How do you hold on to a protein surface that is greasy in one patch, charged in the next, and edged with bare backbone? That is the problem this site poses. Oily side chains want to be covered, lysines and acids want partners of opposite charge, and exposed strand edges want another strand beside them. A small binder has to meet all of these demands in a single pose.

The target is a CheC domain protein from Peptoclostridium, and the binder is a 90-residue miniprotein. Every structure and every binding effect I describe is a computer prediction; none has been measured.

The target sequence is: MEYIDSFVEAGSQILTSMAQLECNMREPYFIDNELNAENVVIMVGVTGELKGHAMLSMNEGLAKGIASKMMMGMPVETLDDMAKSALSELTNMVMGTTATKLEGKGLSIDITPPSLMTGERLSVSNDAIKTVCIPIETDLGDINFNVSIKNK
The starting binder is: MTLEEKAKAVLEKYKDYDYIYNLVKDGDGEPVVAIIFIFSKDDKPFTEEEIEQMAKDLPDDNIMIYAMANLVPPSPVEEVKVGDFDFKRF

Co-folded model of the target and the binder:
């Protein structure tokens, strides 16, 4: 996917600057459209010249750590509404930055508000044509940034 | 009816549209949430009334539907409130 670099760059930029994570962005790869999503999934719909969705998935401990960093180091004991709002805002910034980078390449998209889901050993299946996983190793644990795009 | 059966019934109503259907399952393999993105046609943006009807027609609180603008520059994607999920738009 030639546009995937914009997602990688935006993810790295925002996770580093807003969540203060040390990120090692691993090589993206194609995966099946059934995803093991751990404990926390944040999904954003994508429309325009690309149609599909993007997803961040992580374990609950990592999600709490990120929320704490977004909240100026406040302890996060549970994923309450404030912590969920922080994670949603981070995801909005990743996707908004992705959209800006794609626009610079002549590719216009729009995005939905994020949907956040929590559970134990969640899985997500979808009917998109292609799914790319961007593995992100951080100092707090691993994040998967999955991009599922339906070609026209 | 199961969540999956209810979600498929919703999709039947929009079978002439492009859509993306996501099914979220818990660790036991049980469907817990269905998330549907319905893409408008290039020449037929969703009206406010159509978006309101999408929300009213949902047969289960664990089905989420998003009315997606197709190819229009900054077209508002209206908030669609579904069940217990809160979401925000840009």
């Amino acid at each position: 996917m030639e546009y995937i670099d914009s997602f990688v760059e935006a993810g790295s930029q925002i996770l580093t600057s807003m969540a203060q994570l040390e990120c090692n962005m691993r090589e993206p790869y194609f995966i099946d459209n059934e995803l093991n999503a751990e404990n926390v999934v944040i999904m954003v719909g994508v429309t325009g010249e690309l149609k599909g969705h993007a997803m961040l998935s992580m374990n609950e401990g990592l999600a709490k750590g990120i929320a704490s960093k977004m909240m100026m180091g406040m302890p996060v004991e549970t994923l309450d509404d404030m912590a969920k709002s922080a994670l949603s805002e981070l995801t909005n910034m990743v996707m908004g930055t992705t959209a800006t980078k794609l626009e610079g390449k002549g590719l216009s998209i729009d995005i939905t508000p994020p949907s956040l889901m929590t559970g134990e050993r969640l899985s997500v299946s979808n009917d998109a044509i292609k799914t790319v996983c961007i593995p992100i190793e951080t100092d707090l644990g691993d994040i998967n940034f999955n991009v599922s795009i339906k070609n026209k | 009816m199961t969540l999956e059966e209810k979600a498929k019934a919703v999709l039947e109503k929009y079978k002439d549209y492009d859509y993306i259907y996501n099914l979220v399952k818990d660790g036991d393999g049980e469907p817990v949430v269905a998330i549907i993105f319905i893409f408008s046609k290039d020449d037929k943006p969703f009206t406010e009334e159509e978006i309101e009807q999408m929300a009213k027609d949902l047969p289960d609180d664990n089905i989420m539907i998003y009315a997606m603008a197709n190819l229009v520059p900054p077209s508002p994607v209206e908030e669609v409130k579904v069940g217990d999920f809160d979401f925000k738009r840009f």

On the target, M43, M117, L122 and V124 supply much of the grease. K51, K84 and R121 bring positive charge, D81 and D127 negative charge, and H53, T112 and S115 polar groups. In the starting binder, the first strand pairs its backbone with the target's S123 and S125. I35 and F37 cover the methionines, F39 sits on T47 and K51, and M68 lies across G45, V46, T47 and T112.

The first mutant carries three mutations: L to K at position 23, A to L at position 69, and L to I at position 71. L23 pairs its backbone with the target's S125, A69 makes a backbone hydrogen bond to T47, and L71 has no lasting contact. Together, the mutations are predicted to stabilize the complex strongly, so this mutant becomes the best design so far. Both backbone contacts survive, I71 now rests on D110, and the binder shifts slightly, bringing I20 against I129. More greasy contact may help, but the three mutations can't be separated here.

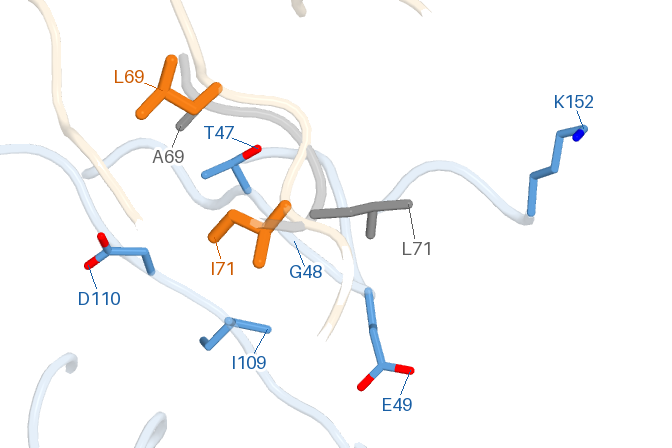
L71I and A69L in the binder, with the old side chains gray, the new ones orange, and target residues including T47, G48 and D110 blue. Here and below, any dashes link polar atoms that lie close in one sampled model; the text goes by what most predictions agree on, which may be fewer bonds.

On that background, the next mutant combines K to E at position 25, D to N at position 28, and K to V at position 81. K25 pairs its backbone with S123, D28 forms a salt bridge with the target's R121, and K81 leans on P113. The trio is predicted to destabilize the complex strongly, and the best design so far stays put. The model no longer settles on a trustworthy placement, so there are no new contacts to read. One likely contributor is D28N, because asparagine has no charge to offer R121.

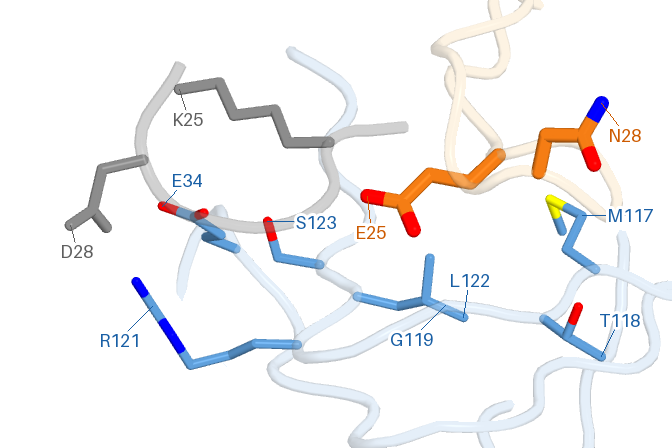
K25E and D28N, with the variant laid onto the earlier design's pose, near target residues R121, L122 and S123.

Now a single mutation: I to L at position 71. I71 rests on the target's D110. How much can such a conservative swap matter? Here it is predicted to destabilize the complex strongly, and it is not carried forward. L71 only grazes G48, the binder shifts, and Y19 loses its backbone hydrogen bond to K150. The two side chains are equally greasy and equal in size, so the difference presumably lies in their shape. The contacts don't explain why the effect is so large.

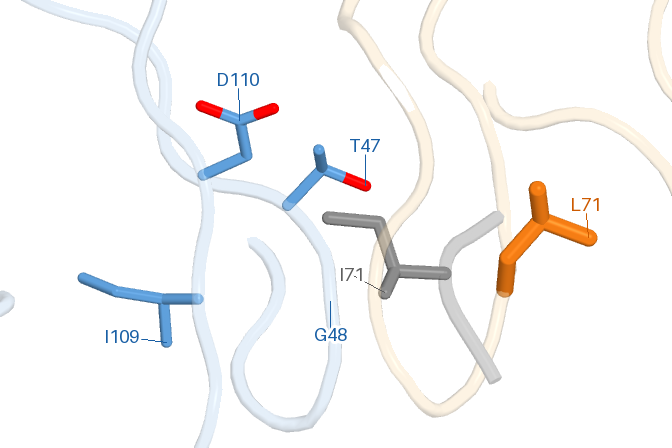
I71L in the binder, near target residues T47, G48, I109 and D110.

Another single mutation follows: F to Y at position 37. F37 lies against M43, G45 and H53 on the target. The change is predicted to stabilize the complex, and Y37 enters the best design so far. The tyrosine keeps G45 and H53 but gives up M43. Nearby, N22 gains a hydrogen bond to N126, and G27 gains backbone bonds to E120 and R121, while D26 loses its contacts with G119 and E120. Tyrosine keeps the aromatic ring and adds a polar group, which probably suits this mixed surface.

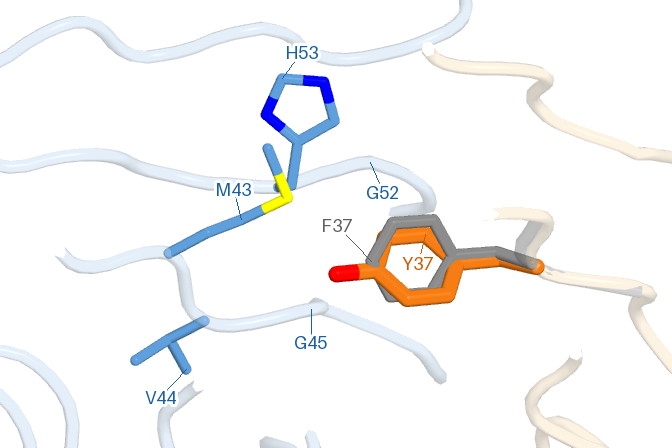
F37Y in the binder, near target residues M43, G45 and H53.

The next mutant has D to S at position 18, V to W at position 24, and K to Q at position 88. D18 forms a salt bridge with K51 and touches K150. V24 sits on M117 and V124. K88 forms a salt bridge with D81 and pairs its backbone with L116. This combination is predicted to destabilize the complex strongly, leaving the best design so far unchanged. No dependable pose emerges. Two of the mutations remove charges that had partners, and the third puts a much bulkier side chain on the greasy patch; any of them could be responsible.

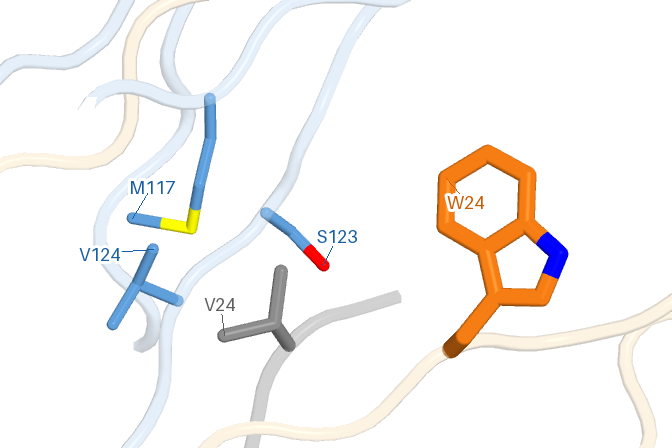
V24W, with the variant laid onto the earlier design's pose, near target residues M117, S123 and V124.

Next come K to L at position 23, K to S at position 88, and F to Y at position 90. K23 contributes backbone pairing with S125. K88 has its salt bridge with D81 and its pairing with L116. F90 covers K84, S85, S88 and P114, and pairs its backbone with P114. The prediction is again strong destabilization, and the best design so far remains. L23 still pairs with S125, but S88 and Y90 have no lasting contact, and I71 comes away from T47, D110 and I111. Serine can't replace the positive charge facing D81, which may be part of the trouble.

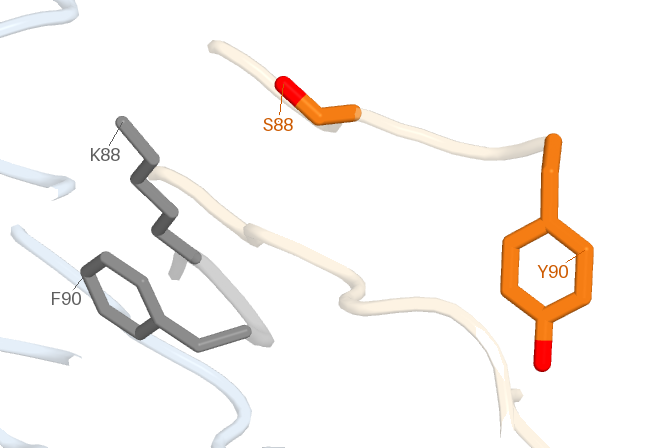
F90Y and K88S, with the old binder laid onto the new pose and no target residues drawn.

The following mutant pairs D to W at position 18 with Y to S at position 21. D18 still bridges to K51 and touches K150, while Y21 only brushes S125, N126 and D127. The pair is predicted to destabilize the complex strongly, so neither mutation is kept. The model gives no reliable pose. Tryptophan brings bulk but no negative charge for the lysines, a plausible reason, though Y21S may contribute.

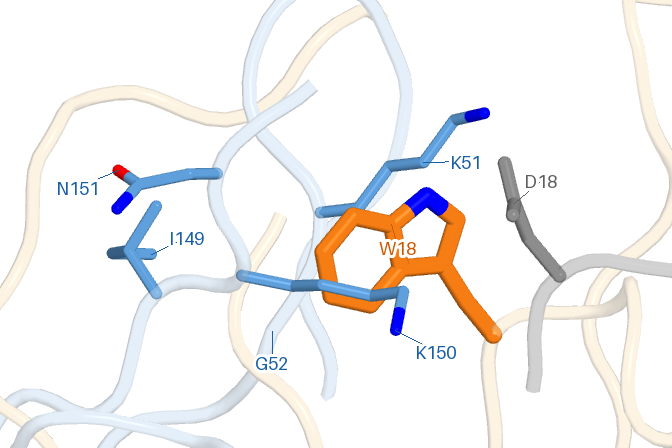
D18W, with the variant laid onto the earlier design's pose, near target residues K51, G52 and K150.

Position 18 changes again, now D to Y, along with K to R at position 23 and D to E at position 26. D18 has the same lysine contacts as before, K23 pairs its backbone with S125, and D26 lightly touches E120, R121 and L122. This mutant, too, is predicted to destabilize the complex strongly, and the best design so far stands. Again there is no pose to trust. The other two mutations preserve charge, so the lost acid at position 18 is the more obvious suspect, but it isn't isolated.

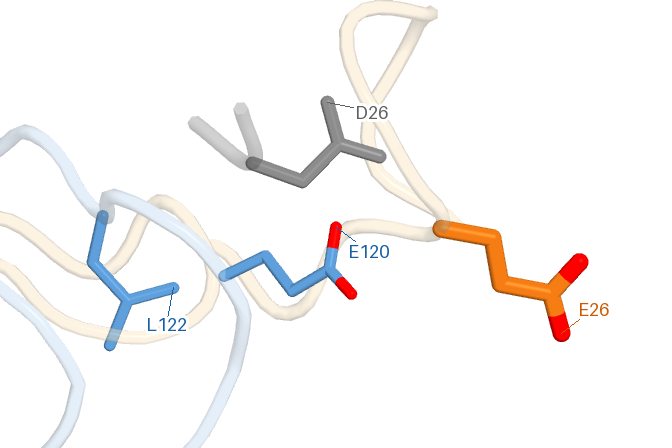
D26E, with the variant laid onto the earlier design's pose, near target residues E120 and L122.

Next, I to D at position 20 joins K to L at position 23. I20 lies against G52, I129 and K150; K23 pairs its backbone with S125. Would you trade grease for charge here? The pair is predicted to stabilize the complex, and it becomes the best design so far. D20 touches G52 and H53 and hydrogen-bonds to H53, which probably helps, although it also sits near the like-charged D127. L23 keeps its pairing, and N22 returns to M43. Notice that D18 loses its bridge to K51, so that bridge isn't indispensable in this background.

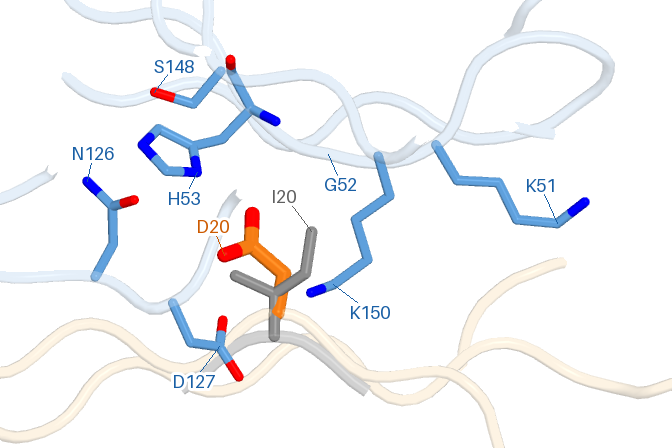
I20D in the binder, near target residues G52, H53, D127 and K150.

Now K to E at position 25, F to I at position 39, and M to I at position 68. K25 pairs its backbone with S123, F39 covers T47 and K51, and M68 stretches over G45, V46, T47 and T112. The mutant is predicted to destabilize the complex strongly, and nothing is carried forward. The binder takes up a different pose: E25 grazes T112 and P113, I39 touches nothing lasting, and I68 grazes E120 and R121. Isoleucine lacks phenylalanine's aromatic ring, so it may cover the T47 and K51 area poorly, but the blame is shared.

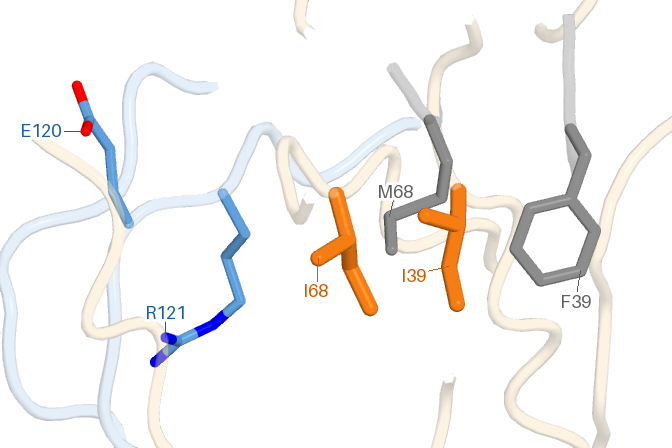
M68I and F39I, with the old binder laid onto the new pose, near target residues E120 and R121.

The next mutant has I to M at position 35 and F to S at position 85. I35 sits on M43 and M117, and F85 on M117 and L122. The two are predicted to destabilize the complex, plainly but less severely, so the best design so far holds. M35 keeps only M43, and S85 has no lasting contact. Y37 and Y66 also lose T112. A small polar serine is a poor cover for greasy M117 and L122, which is likely part of the cost.

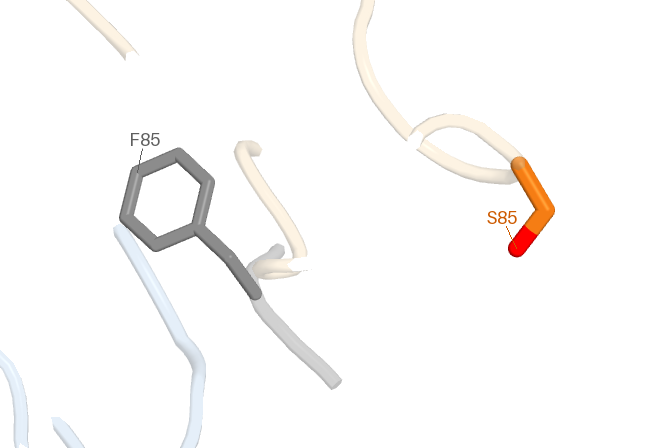
F85S, with the old binder laid onto the new pose and no target residues drawn.

V to T at position 77 now comes with F to Y at position 90. V77 has no lasting contact, while F90 covers K84, S85, S88 and P114 and pairs with P114. This mutant is predicted to leave the complex's stability about unchanged, so the best design so far is kept. Y90 reproduces every contact of F90, and T77 still touches nothing. That fits the aromatic ring being the part that matters at position 90.

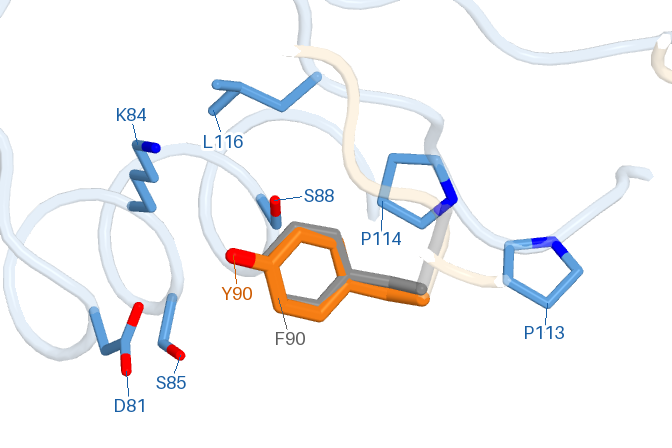
F90Y in the binder, near target residues K84, S85, S88 and P114.

Then G to D at position 27, Y to K at position 37, and Y to F at position 66. G27 makes backbone bonds to E120 and R121. Y37 touches M43, G45 and T112, and its side chain hydrogen-bonds to the backbone of G45. Y66 rests on T112. Together the mutations are predicted to destabilize the complex strongly, and all three are dropped. In a different pose, D27 has no lasting contact, K37 lies on M117, and F66 meets M117, R121 and S123. Lysine has no aromatic ring to replace that of Y37, one possible reason among several.

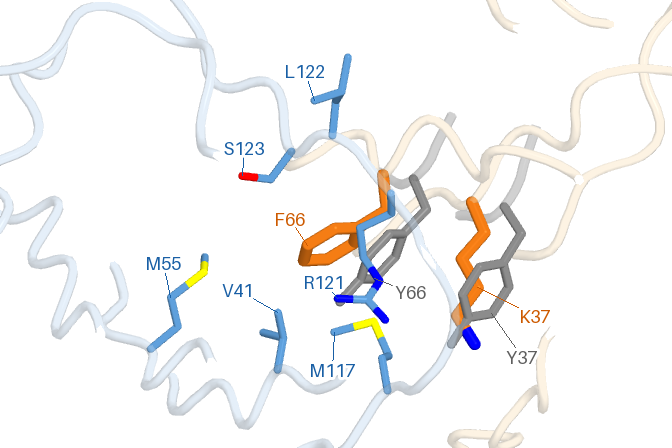
Y37K and Y66F, with the old binder laid onto the new pose, near target residues M117, R121 and S123.

The next mutant brings D to E at position 20, D to T at position 86, and F to Y at position 90. D20 touches G52 and hydrogen-bonds to H53. D86 forms a salt bridge with K84 and pairs its backbone with T118. F90 has the contacts we've just seen. The set is predicted to destabilize the complex, and the best design so far stays. E20 keeps H53, and Y90 keeps everything. T86 still pairs with T118 and hydrogen-bonds to K84, but it has no negative charge for that lysine, so D86T is the likelier cause.

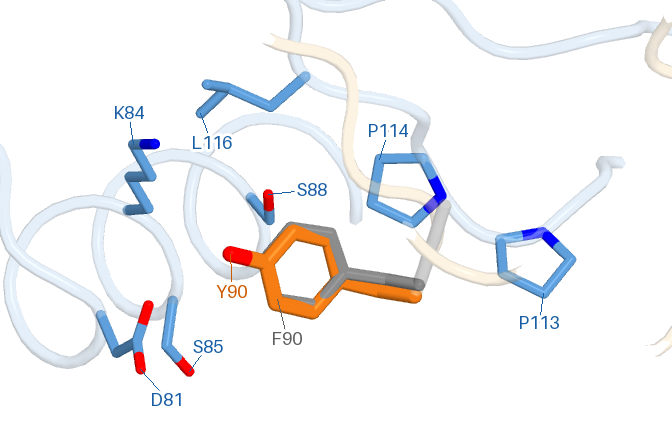
F90Y in the D20E, D86T background, near target residues K84, S85, S88 and P114.

Here are I to L at position 71, F to Y at position 87, and F to Y at position 90. I71 touches D110, I111 and T112; F87 lies on S115 and M117; F90 covers K84, S85, S88 and P114. The trio is predicted to stabilize the complex, and it becomes the best design so far. L71 keeps D110 and I111, unlike in its solo test on an earlier background. Y87 keeps both its contacts and adds a hydrogen bond to S115, a likely source of the gain. Y90 holds its place.

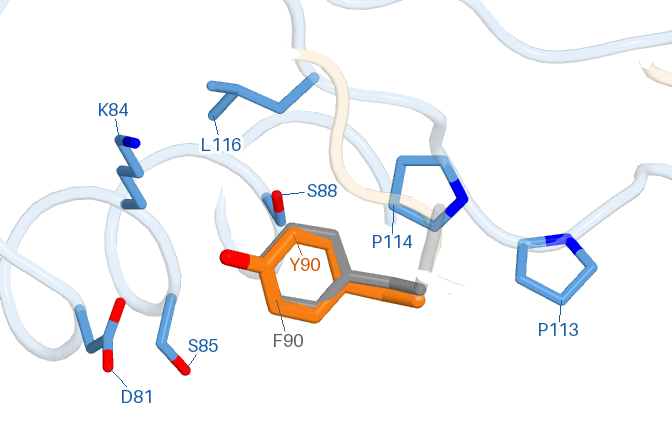
F90Y in the I71L, F87Y background, near target residues K84, S85, S88 and P114.

No mutant follows, so this is the best design overall, and it is predicted to bind far more strongly than the starting binder. Positions 23 and 71 are back to their original leucines; what differs is D20, Y37, L69, Y87 and Y90.

The final binder is: MTLEEKAKAVLEKYKDYDYDYNLVKDGDGEPVVAIIYIFSKDDKPFTEEEIEQMAKDLPDDNIMIYAMLNLVPPSPVEEVKVGDFDYKRY

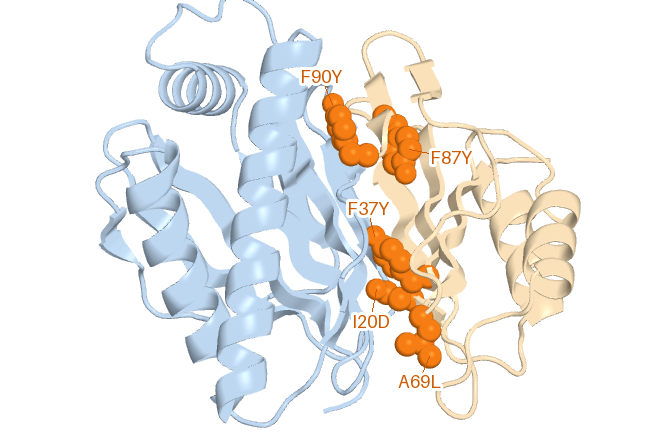
The whole final complex, with the target pale blue, the binder pale orange, and the side chains that differ from the start shown as orange spheres.

So what does this target want from a binder? The predictions favor a first strand that keeps its backbone pairing with S123 and S125. Position 23 tolerates lysine or leucine in that role. At position 20, aspartate can engage H53.

Over the greasy patch, they favor V24, I35 and F85 against M117 and its neighbors; the mutants that changed these residues all fared worse, though always with company. At positions 37, 87 and 90, they favor aromatic rings. Tyrosine does well at 37 on its own evidence, looks promising at 87 beside S115, and seems interchangeable with phenylalanine at 90. F39 and M68 are best left alone, on shared evidence.

For charge, keep D28 facing R121, D86 facing K84, and K88 facing D81. Keep D18 as well, more cautiously: every mutant that replaced it did badly, yet the final design manages without its bridge to K51. Leave G27 as glycine, where its backbone meets E120 and R121.

Avoid small polar residues on the greasy patch and neutral ones where a charge has a partner. And retest when the background changes: leucine at position 71 looked poor alone, then turned up in the best design.